User: The target is the anti-anti-sigma factor from Azoarcus, possibly a single domain of it.

Target sequence: MSHPADTDQPDAEDRLRVALTGDVDIYAAETLKAQLLDQLLRTRVLELDLAEVSLIDTAGMQILVLLKRTAEREGRELRLSQHSATAAEAIQFLGLGPFFGDPLPIQPQWT

Starting nanobody, numbered sequentially along the chain: QVQLQESGGGLVQAGGSLRLSCAASGNPDGIRDMGWYRQAPGKEREFVAAILGRNLSIYADSVKGRFTISRDNAKNTVYLQMNSLKPEDTAVYYCASLGQLYWGQGTQVTVSS

In silico complex, binder last:
């Protein structure tokens, strides 16, 4: 994994937001892991927009867990946002809502 | 010996569209995990979009909703459809086999205001 190599990356306002569209699954897992870890280490905050995620399997979830643990270890922040119903349900089914700590859109209306 | 050849760049007015192509040859994995990056004058190369595995696409926020990455396995070619172009999209666009083993030569996109 590459370290951030450029000193102009650590300044305030270093936020990188990327959108994931489609299946976060075993078939993409190896390359996705490398790409997202690289992006995470180049920014203070990495935000993943999950609005168009159609599926997260076990391999995909393991990558998100790894990213969260790596962010905490490296003093960076991972945020998940805009969860599709499918993404939110996967996180809730596995009991990982508190682990990630991001608001989930499947909460009861108005709560 | 992966060879990546980009095409489709050019000059376009703001609000216009272009489709970039990246023809790949010599890649043992074909075009399974491919990406597009861009570099504007005086700036660092930045991530634009990637297509991974079966159907996962990843987009930088600045292009989401305007750009679409796709591939045609029969032609061994990856595309970047760029709509609603803005002057800040002006850059040299590079196709990459992810893992950063190989870059294409780049194709210039210039969006006039």
């Amino acid at each position: 994994m590459s370290h951030p190599a450029d000193t102009d990356q650590p300044d305030a306002e270093d936020r990188l937001r990327v959108a994931l569209t489609g299946d976060v699954d075993i078939y993409a897992a190896e390359t996705l892991k490398a790409q997202l870890l690289d992006q995470l280490l180049r920014t203070r905050v990495l935000e993943l927009d999950l609005a168009e995620v159609s599926l997260i399997d076990t391999a995909g979830m393991q990558i998100l867990v790894l990213l969260k643990r790596t962010a905490e270890r490296e003093g960076r922040e991972l945020r998940l946002s805009q969860h599709s119903a499918t993404a939110a349900e996967a996180i809730q089914f596995l009991g990982l809502g508190p682990f990630f700590g991001d608001p989930l859109p499947i909460q009861p209306q108005w709560t | 010996q992966v060879q990546l050849q980009e095409s489709g760049g050019g000059l376009v007015q703001a609000g216009g569209s272009l489709r970039l192509s990246c023809a790949a040859s010599g890649n043992p994995d074909g075009i399974r995990d491919m990406g597009w990056y861009r570099q504007a004058p005086g700036k660092e190369r930045e991530f634009v979009a990637a297509i991974l595995g079966r159907n996962l696409s990843i987009y930088a926020d600045s292009v989401k909703g305007r750009f679409t990455i796709s591939r045609d396995n029969a032609k061994n070619t990856v595309y970047l459809q760029m709509n609603s172009l803005k002057p800040e999209d002006t850059a040299v666009y590079y196709c990459a086999s992810l893992g950063q083993l190989y870059w294409g030569q780049g194709t210039q996109v210039t969006v006039s205001s």

All structures and binding effects discussed here are computed, not measured.

Does isoleucine in place of the binder's Ser57 improve binding?

Advisor: No, it is predicted to make binding worse. Ser57, in CDR2, forms a backbone-to-backbone hydrogen bond with Thr21 on a target strand. Isoleucine could in principle keep that bond, yet the variant has no reliable bound pose. A bulkier, branched side chain may fit poorly there.

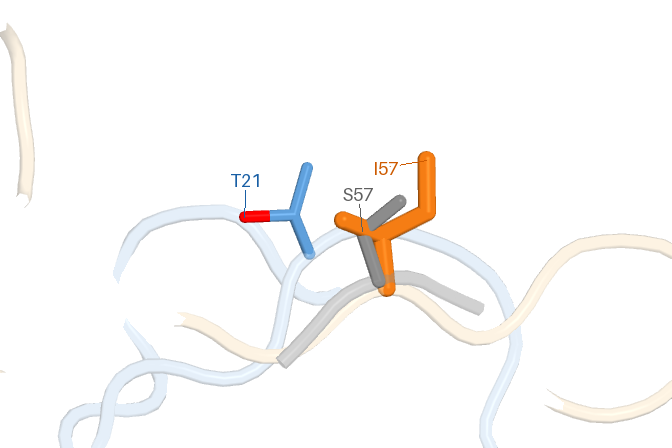
Isoleucine in place of Ser57 near target Thr21, laid onto the earlier pose, with the old side chain gray, the new one orange and target residues blue. The close-ups each come from a single predicted structure, whose polar contacts are dashed; the text follows the consensus of the predictions, so the two can differ.

User: I'm tempted to drop the variant with phenylalanine in place of Leu56 and alanine in place of Tyr59. Would I miss a better binder?

Advisor: No, drop it; predicted binding declines. In CDR2, Leu56 rests against the target's Asp23, Ala28 and Leu32, while Tyr59 pairs its backbone with target Ala19. The variant finds no convincing pose, and either replacement could be responsible.

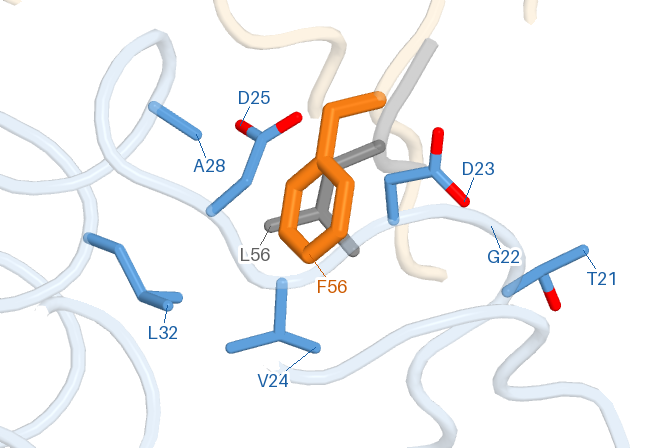
Phenylalanine in place of Leu56, overlaid on the earlier pose near target Asp23, Ala28 and Leu32.

User: True or false: aspartate in place of Gly53, with lysine in place of Arg54, would outperform the incumbent.

Advisor: False, it is expected to underperform. Gly53 only grazes the target's Tyr27 and Ala28, and Arg54 lies against Tyr27 and hydrogen-bonds to it. The variant cannot be placed with confidence. Aspartate may crowd the helix, or lysine may miss arginine's flat, stackable tip.

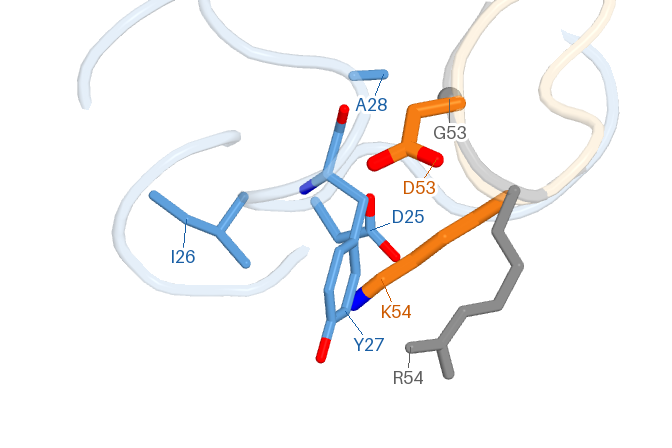
Aspartate in place of Gly53 and lysine in place of Arg54, overlaid on the earlier pose near target Tyr27 and Ala28.

User: How would tyrosine in place of Asn55 change engagement with the target?

Advisor: It weakens predicted engagement. Asn55, in CDR2, hydrogen-bonds to both the backbone and side chain of Asp23 in a target loop. With tyrosine, no dependable pose emerges, probably because a long aromatic side chain cannot reproduce the short amide's bonding geometry.

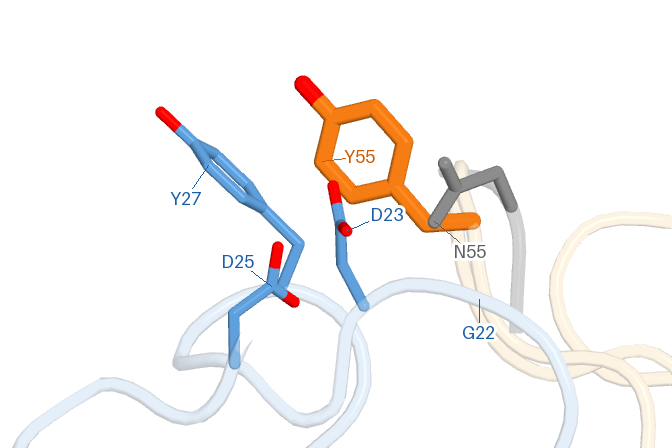
Tyrosine in place of Asn55, overlaid on the earlier pose near target Gly22, Asp23 and Asp25.

User: Is phenylalanine in place of Leu52, with threonine in place of Ser57, an upgrade?

Advisor: No, a predicted downgrade. The binder's Leu52 sits against Thr31 and Leu32 on the target helix, and Ser57 pairs with target Thr21. The variant's pose is uncertain. Threonine branches close to the backbone, like the isoleucine tried earlier, but the rigid ring at 52 could equally be the trouble.

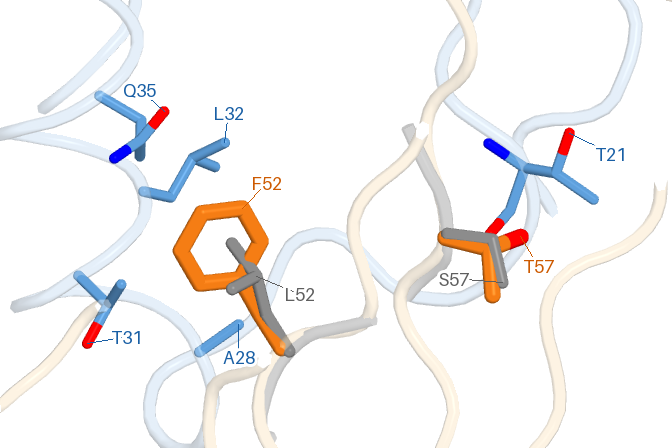
Phenylalanine in place of Leu52 and threonine in place of Ser57, overlaid on the earlier pose near target Thr21, Thr31 and Leu32.

User: Give me a call on asparagine in place of Leu52: keep, cut, or indifferent?

Advisor: Cut; modelled binding worsens. Leucine's contacts with target Thr31 and Leu32 give way to no trustworthy pose. Asparagine is similar in size but polar, which suggests this patch needs a nonpolar partner. The starting design remains the incumbent.

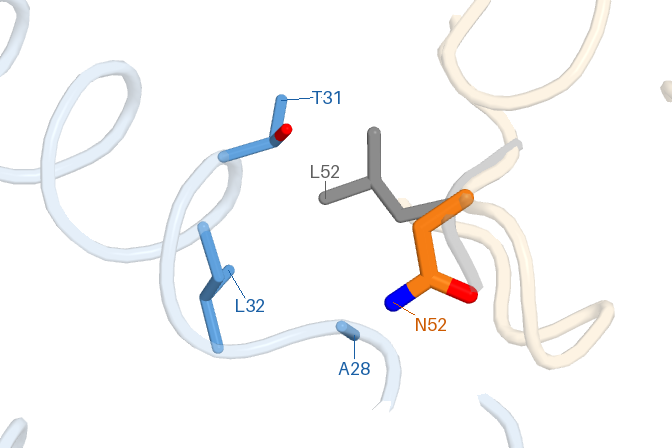
Asparagine in place of Leu52, overlaid on the earlier pose near target Ala28, Thr31 and Leu32.

User: Does leucine in place of Ile58 improve binding?

Advisor: Yes, predicted binding improves greatly. Ile58, in CDR2, touches Val18 and Leu20 on the target strand. Leucine keeps those contacts and also reaches Leu32 on the target helix. Moving the branch one carbon outward seems to let it bridge the hydrophobic surface between strand and helix. This variant becomes the incumbent.

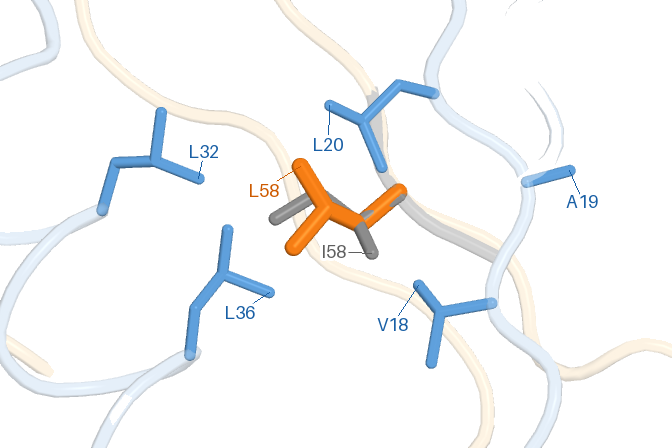
Leucine in place of Ile58, with target Val18, Leu20, Leu32 and Leu36.

User: Would dropping tyrosine in place of Asp33, with histidine in place of Leu56, mean missing a better binder?

Advisor: No, drop it; predicted binding falls sharply. Asp33, in CDR1, hydrogen-bonds to target Thr31, and Leu56 now nestles among the target's Gly22, Asp23, Ala28 and Leu32. The variant has no reliable pose. Both replacements put rings into what may be tight spaces, and their effects cannot be separated.

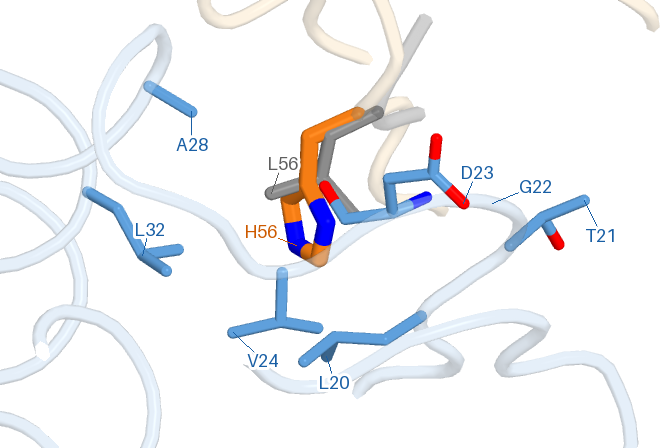
Histidine in place of Leu56, overlaid on the earlier pose near target Gly22, Asp23, Ala28 and Leu32.

User: True or false: phenylalanine in place of Arg32 would outperform the incumbent.

Advisor: False, the two are predicted to roughly tie. Neither side chain at this CDR1 position makes lasting contact with the target, which probably explains why so large a chemical change matters so little. Arg32 stays.

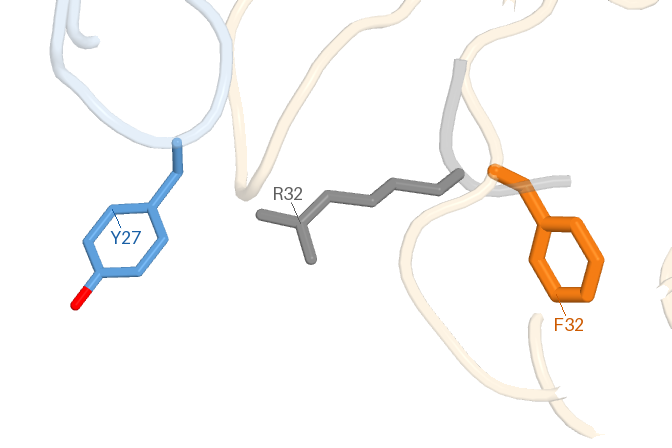
Phenylalanine in place of Arg32, with target Tyr27.

User: How would valine in place of Gly30, with isoleucine in place of Leu58, change engagement?

Advisor: It greatly weakens predicted engagement. Gly30, in CDR1, has no stable target contact, whereas Leu58 meets the target's Val18, Leu20 and Leu32. The variant's placement is uncertain. Restoring isoleucine undoes a large gain, which could explain much of the drop, though valine may also strain its loop.

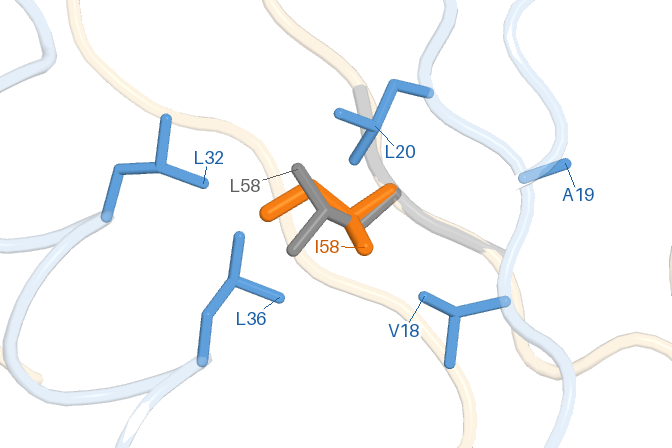
Isoleucine in place of Leu58, with target Val18, Leu20, Leu32 and Leu36.

User: Is serine in place of Asp33 an upgrade?

Advisor: Yes, a predicted upgrade. Both side chains touch and hydrogen-bond to target Thr31, so the contacts alone don't explain it. Perhaps a small, neutral hydroxyl makes the bond without the cost of partly burying a charge. Ser33 joins Leu58 in the incumbent.

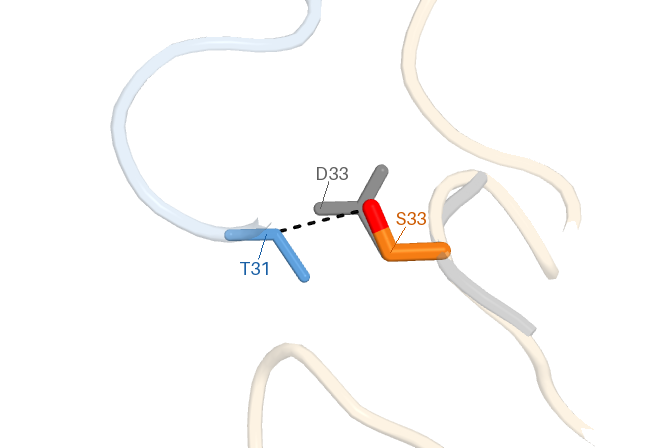
Serine in place of Asp33, with target Thr31.

User: Keep, cut, or indifferent on asparagine in place of Tyr59?

Advisor: Cut; computed binding worsens. The backbone hydrogen bond to target Ala19 survives, so the loss is not evident from the contacts. Aromatic residues generally favor strand conformations more than asparagine does, and may hold this stretch in better shape for pairing.

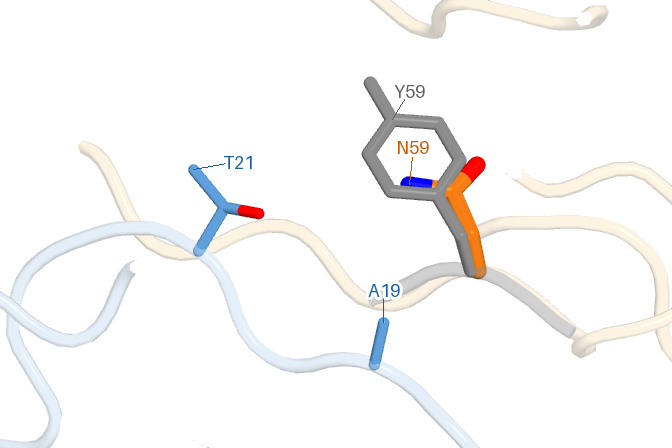
Asparagine in place of Tyr59, with target Ala19 and Thr21.

User: Does arginine in place of Leu58 improve binding?

Advisor: No, it is predicted to make binding much worse. Leucine lies among the target's Val18, Leu20 and Leu32, while the arginine variant has no credible pose. A long, charged side chain is probably costly to bury among those hydrocarbons.

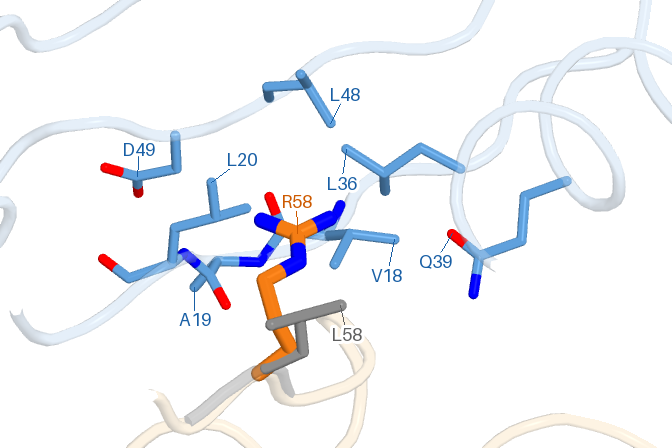
Arginine in place of Leu58, overlaid on the earlier pose near target Val18, Leu20, Leu36 and Gln39.

User: I'm tempted to drop methionine in place of Leu52, with phenylalanine in place of Tyr59. Would I miss a better binder?

Advisor: Yes, keep it; it is predicted to bind better. Met52 retains leucine's contacts with target Thr31 and Leu32 and adds Ala28, perhaps because its flexible, nonpolar chain molds to the helix. Phe59 preserves the backbone bond to target Ala19. Elsewhere, the binder's Leu98 loses touch with target Gln35. Neither replacement can be credited alone, and both enter the incumbent.

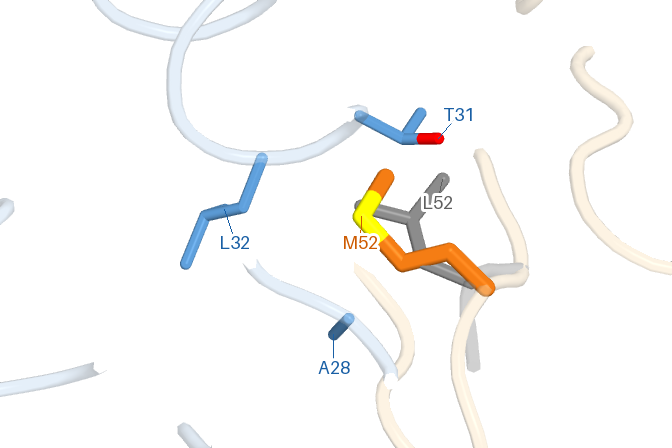
Methionine in place of Leu52, with target Ala28, Thr31 and Leu32.

User: True or false: histidine in place of Arg54, with glycine in place of Leu98, would outperform the incumbent.

Advisor: False, it is expected to underperform. Arg54 by now leans on target Tyr27 without its original hydrogen bond, and histidine keeps that contact. Glycine gives up the contact that Leu98, in CDR3, makes with target Thr31, although the binder's Phe47 newly meets target Gln35. Losing the leucine is a plausible cause, but histidine may contribute.

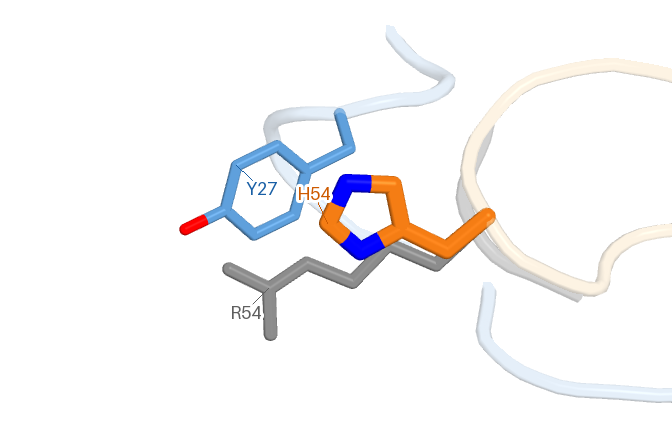
Histidine in place of Arg54, with target Tyr27.

User: How would alanine in place of Gly53, with glutamine in place of Leu58, change engagement?

Advisor: It weakens predicted engagement severely. Gly53 skims the target's Tyr27 and Ala28, Leu58 covers its Val18, Leu20 and Leu32, and the variant yields no dependable pose. Glutamine's polar tip likely suits that patch poorly, though an added methyl at 53 might also crowd the helix.

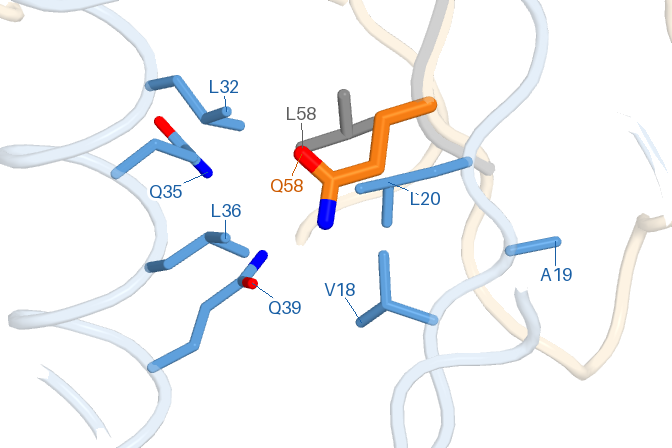
Glutamine in place of Leu58, overlaid on the earlier pose near target Val18, Leu20 and Leu32.

User: Is glutamine in place of Ser33, with phenylalanine in place of Leu98, an upgrade?

Advisor: No, a large predicted downgrade. Gln33 still touches target Thr31 but loses serine's hydrogen bond. Phe98 keeps leucine's contact with Thr31 and adds target Gln35, which the binder's Phe47 also reaches. Extra contact evidently need not mean a better fit. The lost bond may matter, but neither replacement is tested alone.

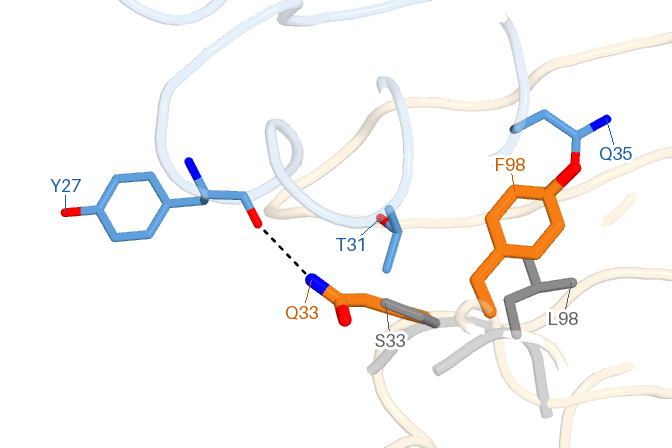
Glutamine in place of Ser33 and phenylalanine in place of Leu98, with target Tyr27, Thr31 and Gln35.

User: What is your call on methionine in place of Arg54: keep, cut, or indifferent?

Advisor: Cut; predicted binding worsens greatly. Arginine lies against target Tyr27, whereas the methionine variant cannot be confidently placed. Arginine's flat, charged tip may suit the aromatic ring in a way a nonpolar chain cannot. The incumbent stands.

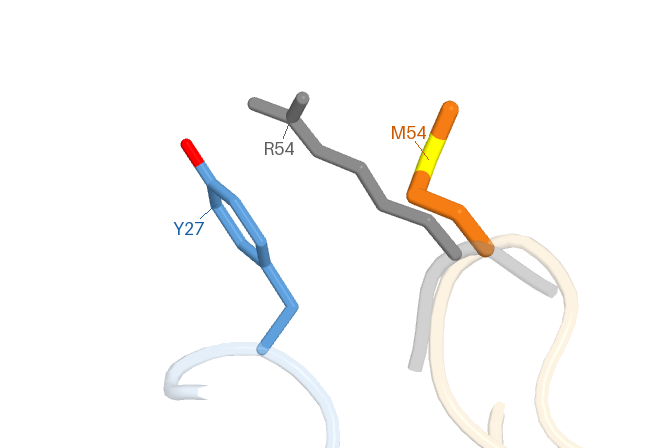
Methionine in place of Arg54, with target Tyr27.

User: Which design is best overall?

Advisor: The one carrying Ser33, Met52, Leu58 and Phe59. It is predicted to bind far better than the starting nanobody, with a confidently modelled interface.

Final sequence: QVQLQESGGGLVQAGGSLRLSCAASGNPDGIRSMGWYRQAPGKEREFVAAIMGRNLSLFADSVKGRFTISRDNAKNTVYLQMNSLKPEDTAVYYCASLGQLYWGQGTQVTVSS

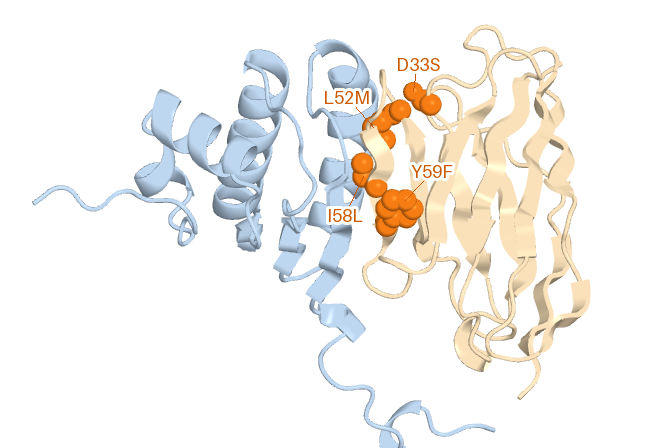
The whole final complex, with the target pale blue, the binder pale orange and side chains that differ from the start as orange spheres.

User: What does this target want from a binder?

Advisor: The predictions favor a CDR2 that pairs with the target's strand while packing against the neighboring helix. The binder's Ser57, Phe59 and Asp61 make backbone hydrogen bonds to target Thr21, Ala19 and Arg17, with serine preferred at 57 and an aromatic ring at 59. Leucine at 58 gives the largest gain, linking target Val18 and Leu20 to Leu32. Nonpolar, nonaromatic side chains at 52 and 56, here methionine and leucine, cover target Ala28 and Leu32.

Around that core, they favor the binder's Asn55 bonding to target Asp23, Arg54 against target Tyr27, and a small, neutral Ser33 bonding to target Thr31, with Leu98 alongside. Framework Tyr37 hydrogen-bonds to target Gln35, and Lys64 forms a salt bridge with target Asp49, though neither is varied.

They disfavor isoleucine or arginine at binder position 58, isoleucine at 57, asparagine at 52 or 59, tyrosine at 55 and methionine at 54. Rings at 33, 52, 56 or 98, glutamine at 33 or 58, and anything larger than glycine at 53 also look risky, but that evidence comes only from paired replacements.